The target is a nuclear transport factor 2 family protein from an unclassified Vibrio, possibly a single domain of it.

Target sequence: MEIKRVMDLYSSLSSNNLDTLSEVYHEEINFIDPLHEIHGLESLELYFSGLYENVTSCQFEFLFTQQSDRSAFLTWVMHLKHPKLNRHRTIHVNGCTHLQFEGDKVIYHRDYFDAGQMLYRQLPVLGSVLRRIDARAVK

Starting minibinder sequence: SDVENVTDEELMKMSPKELMDLIRELLKNYAKENGDDMDKPIKALMKEFRDFAKGASELVAKPFFRLAYKILVKAIRQ

Predicted starting complex, target first:
Amino acid sequence: MEIKRVMDLYSSLSSNNLDTLSEVYHEEINFIDPLHEIHGLESLELYFSGLYENVTSCQFEFLFTQQSDRSAFLTWVMHLKHPKLNRHRTIHVNGCTHLQFEGDKVIYHRDYFDAGQMLYRQLPVLGSVLRRIDARAVK
Amino acid sequence: SDVENVTDEELMKMSPKELMDLIRELLKNYAKENGDDMDKPIKALMKEFRDFAKGASELVAKPFFRLAYKILVKAIRQ
């Protein structure tokens, strides 16, 4: 089942096994998240390499999955540790993923998650500035 | 102001330093227009961004700063 391949990939992905992306993703993959839009497998490999360069751990807990004819939806919690984020404590990011398949490979992948909440929690000075601006609006 | 109206296309072309400079100018303009003394908060934010970018690739730093810009513009416009 195609959705299981994506889930297995996300459960085992690290800087040491990024070459397995070609087993899951189509060469013409369109991969989107709140930060990037990536086209093509070579660009996707480069993108994932940059993301995992200094990550201590990244684990996905899948909550709901549903697959139809050529598409799938997943909801998840990402458990992320990175030396420069959250004082190296685990970050929990809720999100969901929309997939479309061409044959047995993913040709469209879009992650939805609250990048603002993730950024706010990880960059406390930015959060403080945002709160100061918001406090003006309450006046 | 011009700093609030940078398009997504223009943002995609900016380096991390250019994005940081844009955010600084955005907040300086906000501070003037609202009579808010933000010199210390802005200085602290620029330091936070430099520290974040120091060990990060451009692939990671650029989208974080683009998102920070968009969140700040949205907050200012409310």

All structures here are predicted, and every effect on binding is a computed judgment of the modelled interface, not a measurement.

The first candidate carries Leu67Gly, in the binder's fourth helix, and the calculation is indifferent to it. Leu67 rests against the target's Leu35, Ala115 and Leu119, whereas glycine only grazes Leu35 and Tyr120. The binder shifts, losing backbone hydrogen bonds from its Ala75 and Ile76 to target Arg136, while its Phe64 gains packing and a backbone hydrogen bond with target Tyr120. These changes may offset one another. The starting design remains the parent sequence, on which the next candidate is built.

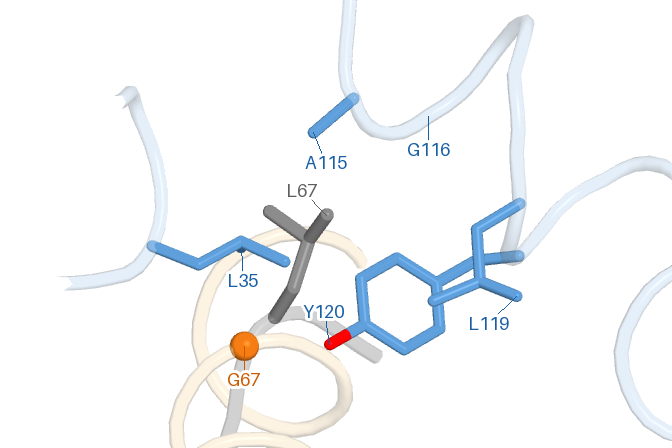
Leu67Gly near target Leu35, Ala115, Leu119 and Tyr120, with the old side chain in gray, the new residue in orange and target residues in blue. Here and below, any dashes link polar atoms that lie close in one sampled model; some don't hold up in repeat predictions, and the text doesn't count them.

Gly55Gln, in a binder loop, makes no appreciable difference to the calculation. Glycine and glutamine both merely brush the target's Lys84, so the added side chain finds little to do. The substitution is not kept.

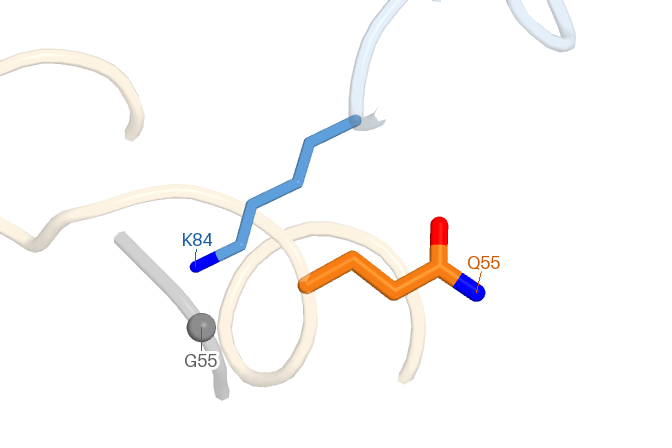
Gly55Gln beside target Lys84.

The next candidate combines Asn34His, Pro63Ile and Leu67Gly, and the calculation favors it. At the end of the second helix, His34 lies against target Arg136, which asparagine hardly reached. In the fourth helix, Ile63 keeps proline's contacts with target Leu35 and His36 and extends to Tyr47, as suits a larger hydrophobic side chain. With Gly67 present, binder Phe64 again engages target Tyr120. Leu67Gly was neutral alone, which suggests that the other substitutions matter, but the credit cannot be divided. All three enter the parent sequence.

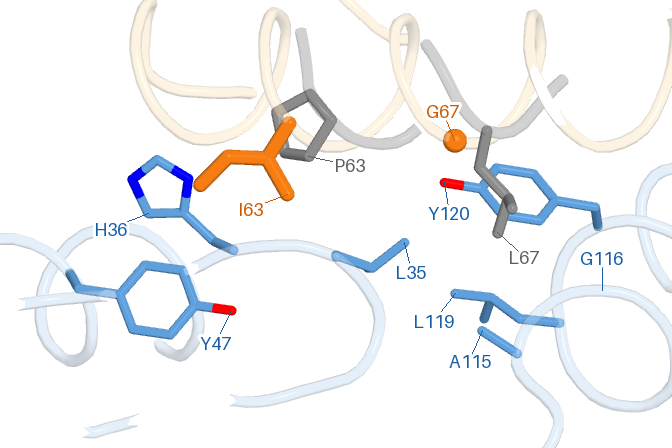
Pro63Ile and Leu67Gly with target Leu35, His36, Tyr47, Leu119 and Tyr120.

Together, Leu45Ala, Glu48Val and Ile71Gln are strongly disfavored. In the third helix, Leu45 covers the target's Val125 and Leu126, while alanine scarcely reaches Val125. Valine at 48 cannot make the hydrogen bonds that glutamate forms with the backbone of those same residues. In the fourth helix, Gln71 stays against target Gly116 and Tyr120 but loses Leu130. Any of these losses could contribute, and the parent sequence stands.

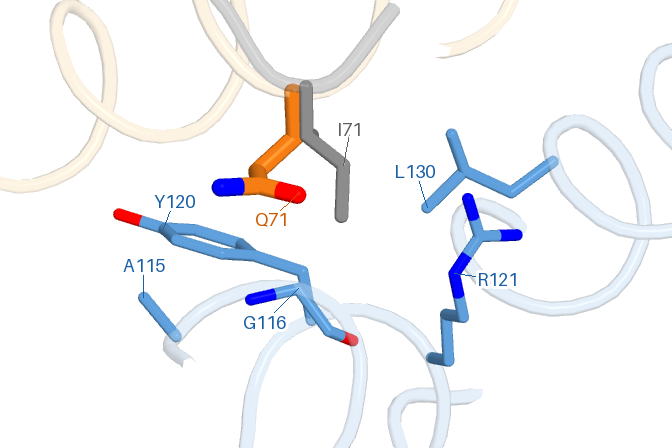
Ile71Gln among target Gly116, Tyr120, Arg121 and Leu130.

Pairing Leu45Gln with Leu72Glu gives a candidate that the calculation heavily disfavors. It yields no reliable bound arrangement, so its contacts cannot be read. In the parent sequence, Leu45 meets target Val125 and Leu126, and Leu72 meets Leu126 and Leu130. Burying polar or charged groups against this greasy surface would probably cost them their hydration with little in return. The pair is dropped.

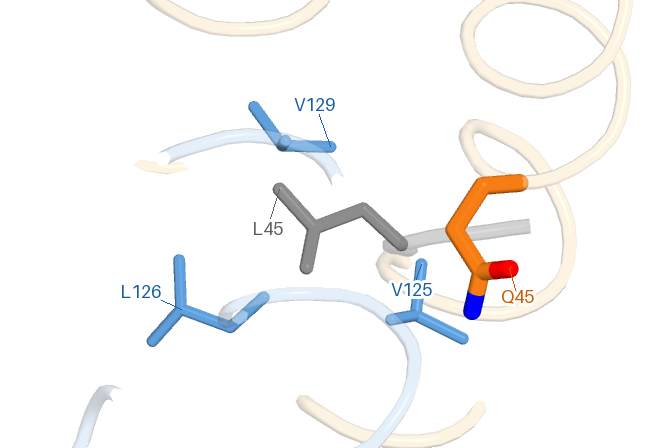
Leu45Gln, overlaid on the parent sequence's pose, near target Val125, Leu126 and Val129.

Glu48Ile on its own is strongly disfavored by the calculation. Isoleucine still touches the target's Val125, but loses Leu123 and the hydrogen bonds to the backbone of Val125 and Leu126. Binder Ile63 also parts from target Leu35. Although the surrounding target side chains are hydrophobic, their backbone is polar, and it appears to need a hydrogen-bonding partner. Glu48 stays.

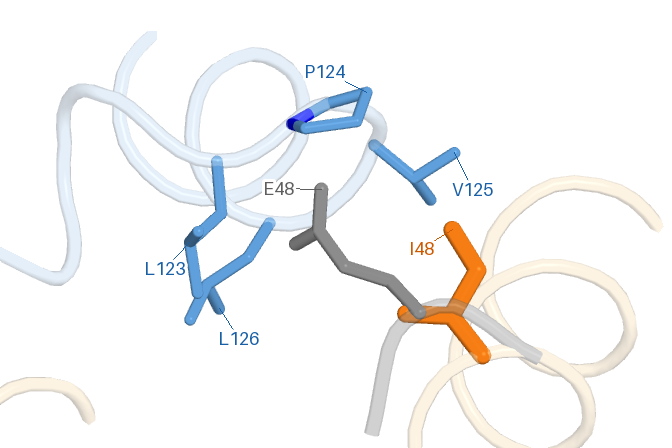
Glu48Ile beside target Leu123, Pro124, Val125 and Leu126.

The calculation disfavors the combination of His34Asn, Lys62Gln and Ile63Leu. The restored Asn34 hydrogen bonds to target Arg136, and position 62 has no lasting target contact with either side chain. Leu63 keeps target His36 and Tyr47 and adds a backbone hydrogen bond to His36, but loses Leu35, while binder Arg66 loses its own hydrogen bond to His36. A poorer fit around position 63 is plausible, though not isolated. None of these substitutions is adopted.

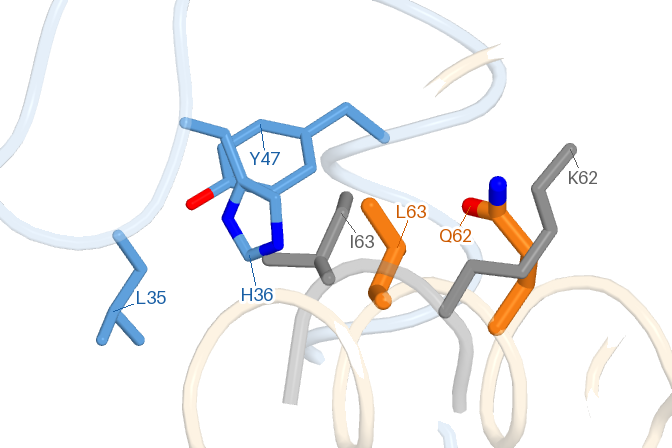
Ile63Leu and Lys62Gln near target Leu35, His36 and Tyr47.

Met38Gly, Glu48Arg and Ile71Leu, made together, are sharply disfavored, and the prediction cannot place the binder with any certainty. Glycine removes a loop side chain that lay against target Arg132. Arginine reverses the charge at 48 and cannot accept hydrogen bonds as glutamate does. Leucine changes the shape facing target Gly116, Tyr120 and Leu130. The result with Glu48Ile makes position 48 a likely contributor, but the others may share the cost. The parent sequence is unchanged.

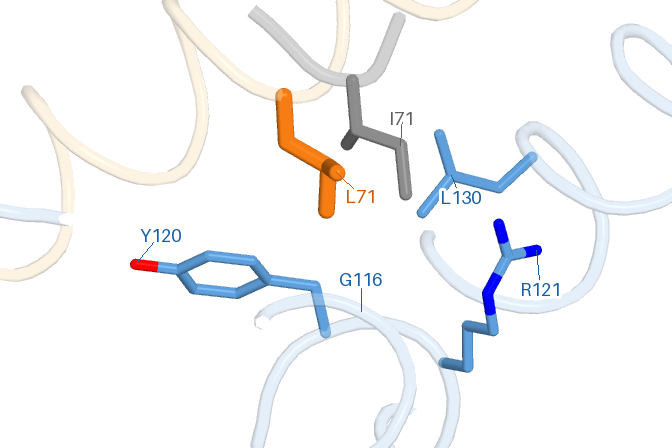
Ile71Leu with target Gly116, Tyr120, Arg121 and Leu130.

A candidate with Ala44Gln and Gln78Trp is disfavored by the calculation. In the third helix, Gln44 contacts target Val125 just as alanine does. At the binder's C-terminus, Gln78 hydrogen bonds to target Asp134 and rests on Ala137, whereas tryptophan loses that bond and only skims Ala137. The terminal substitution is the more visible loss, although it is not tested separately. Neither is retained.

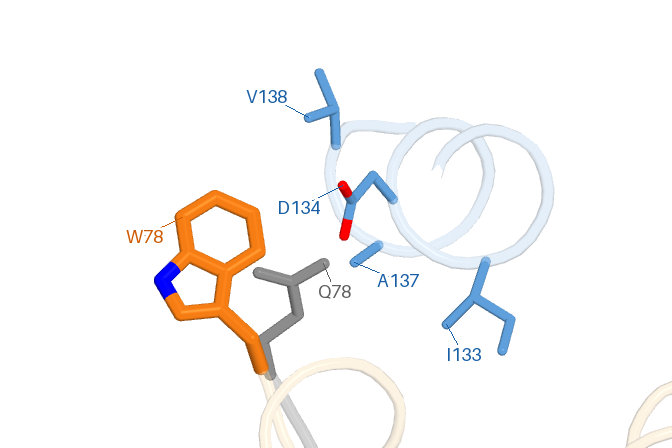
Gln78Trp near target Ile133, Asp134, Ala137 and Val138.

With Gly67Asp, the calculation again favors the parent sequence. Aspartate reaches the target's Leu35 and Leu119, which glycine does not, but this sets a charge against hydrophobic side chains. The binder shifts, its Ile63 leaves target Tyr47, and its Phe64 loses the backbone hydrogen bond to target Tyr120. Since leucine and glycine performed alike earlier, the problem is more likely charge than size alone. Gly67 remains.

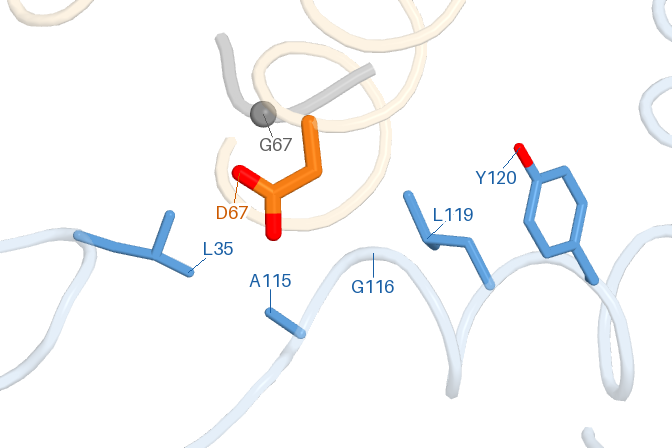
Gly67Asp among target Leu35, Ala115, Leu119 and Tyr120.

Ile71Glu is favored by the calculation. Glutamate preserves isoleucine's contacts with target Gly116, Tyr120 and Leu130 and adds a salt bridge to Arg121. Its methylene groups can apparently do the packing while its carboxylate reaches a positive partner, something Asp67 lacked. Elsewhere, binder Tyr30 gains contact with target Arg136, and binder Ala75 with target Ile133. This candidate becomes the parent sequence.

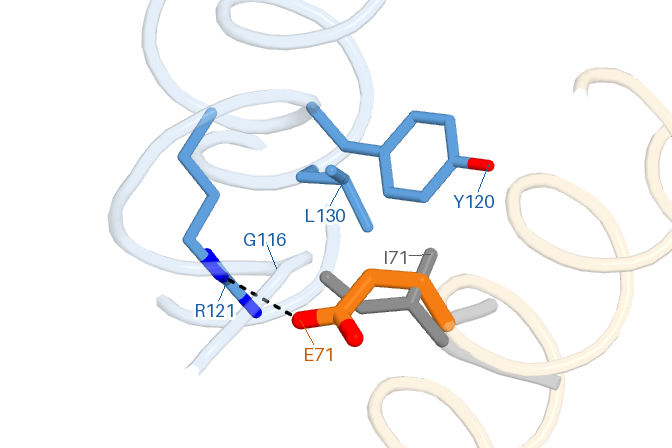
Ile71Glu with target Gly116, Tyr120, Arg121 and Leu130.

Glu33Lys, in the second helix, is neither favored nor disfavored. Neither side chain makes sustained contact with the target, which probably explains why a full charge reversal matters so little. Glu33 is kept.

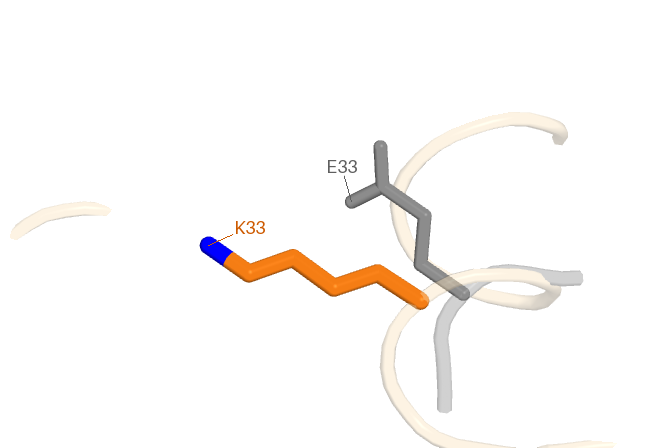
Glu33Lys, with no target residue near enough to draw.

The calculation disfavors Glu48Asp. Aspartate has the same charge and still touches target Val125, but the hydrogen bonds to the backbone of Val125 and Leu126 disappear. Farther away, binder Tyr30 and Asp36 lose their contacts with target Arg136. Being one methylene shorter, aspartate presumably cannot put its carboxylate where it is needed, so reach seems to count as well as charge. The parent sequence keeps glutamate.

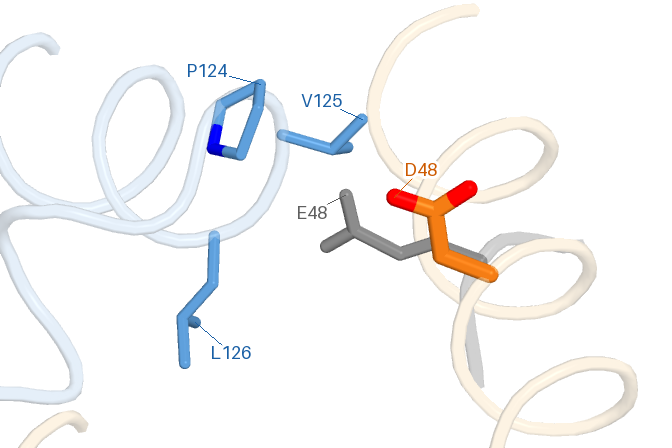
Glu48Asp beside target Pro124, Val125 and Leu126.

Glu71Met is disfavored by a wide margin. Methionine retains target Gly116, Tyr120 and Leu130 and adds Leu119, and binder Phe49 and Phe52 gain contact with target Leu123. However, the salt bridge to target Arg121 is gone, as is the one between binder Asp36 and target Arg136. The extra hydrophobic contact does not appear to compensate, and Glu71 stays.

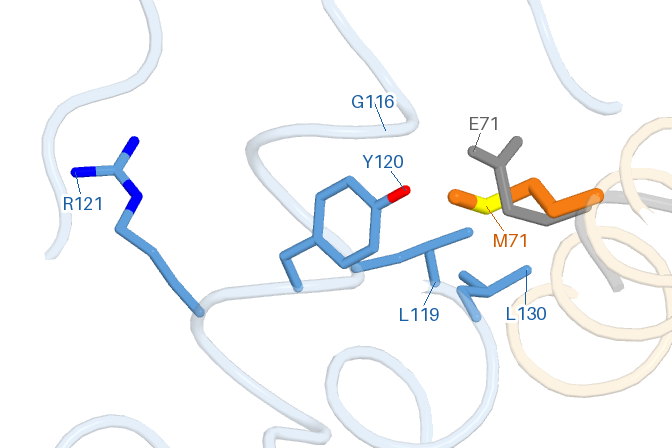
Glu71Met among target Gly116, Leu119, Tyr120, Arg121 and Leu130.

Pro41Ile and Leu45Val, both in the third helix, are jointly favored by the calculation. Pro41 only grazes target Val125, Val129 and Arg132, while isoleucine settles against Val129, a contact that binder Leu27 now gives up. Val45 is smaller than leucine but still covers target Val125 and Leu126, unlike the alanine tried earlier. Binder Ala68 also gains a backbone hydrogen bond to target Tyr120. The pair may fit this hydrophobic ridge more closely, though their separate contributions are unknown. Both join the parent sequence.

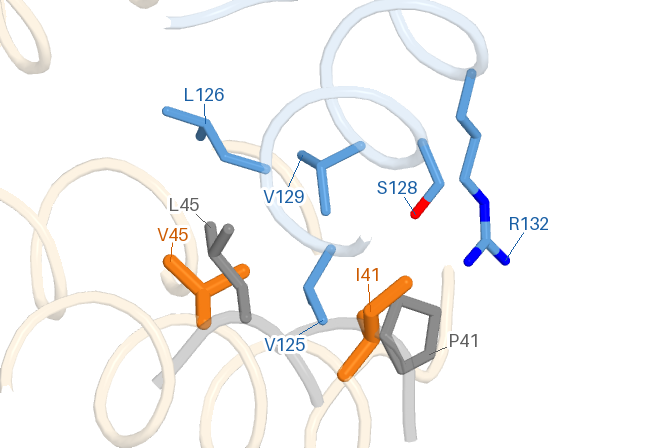
Pro41Ile and Leu45Val along target Val125, Leu126, Val129 and Arg132.

Glu71Lys is strongly disfavored. Glu71 sits close to the target's Asp114, a like charge, so lysine might seem a good match. Yet it forms no salt bridge there and forfeits the one to Arg121, along with the Gly116 contact. The binder shifts, separating its Val45 from target Leu126 and its Ile63 from target Tyr47. Pairing with Arg121 seems to matter more than avoiding Asp114, and the substitution is discarded.

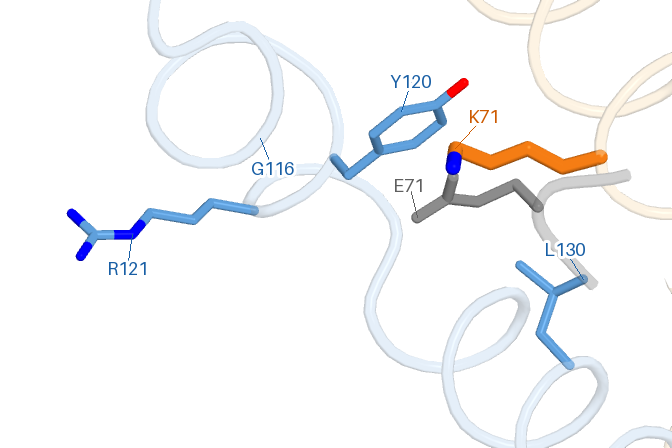
Glu71Lys near target Gly116, Tyr120, Arg121 and Leu130.

The best design overall carries Asn34His, Pro41Ile, Leu45Val, Pro63Ile, Leu67Gly and Ile71Glu. The calculation favors it greatly over the starting design and predicts its interface with confidence.

Final sequence: SDVENVTDEELMKMSPKELMDLIRELLKNYAKEHGDDMDKIIKAVMKEFRDFAKGASELVAKIFFRGAYKELVKAIRQ

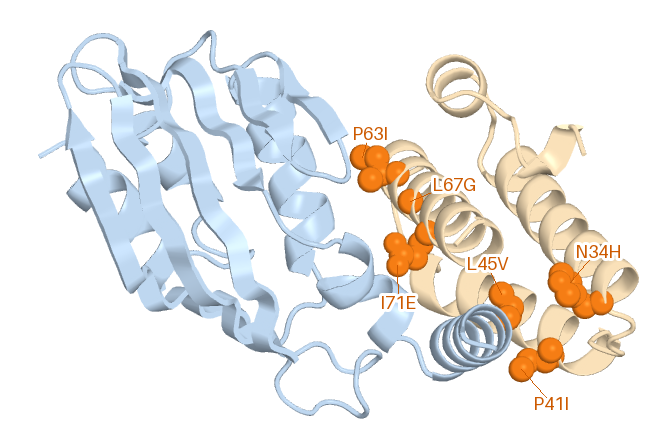
The final complex, with the target in pale blue, the binder in pale orange and side chains that differ from the start as orange spheres.

For this target, the predictions favor hydrophobic packing combined with precisely placed glutamates. Binder Ile41, Ala44, Val45, Phe49, Leu72 and Ile76 cover the nonpolar surface of target Val125, Leu126, Val129, Leu130 and Ile133. Binder Ile63 fits against target Leu35, His36 and Tyr47, and binder Phe64 against target Leu119, Tyr120 and Leu123. The clearest evidence concerns binder positions 48 and 71, where glutamate is favored over every alternative tested singly: Glu48 reaches the backbone of target Val125 and Leu126, and Glu71 lies against target Tyr120 while pairing with Arg121. At the edge, binder Tyr30, His34 and Asp36 engage target Arg136, and binder Gln78 hydrogen bonds to target Asp134.

The predictions argue against shortening Glu48 or making it hydrophobic, against methionine or lysine at 71, and against aspartate at 67, where glycine is tolerated. Polar replacements at 45 and 72 are also disfavored, though they were tested only together. Substitutions at 33 and 55, which have little or no target contact, make no real difference to predicted binding.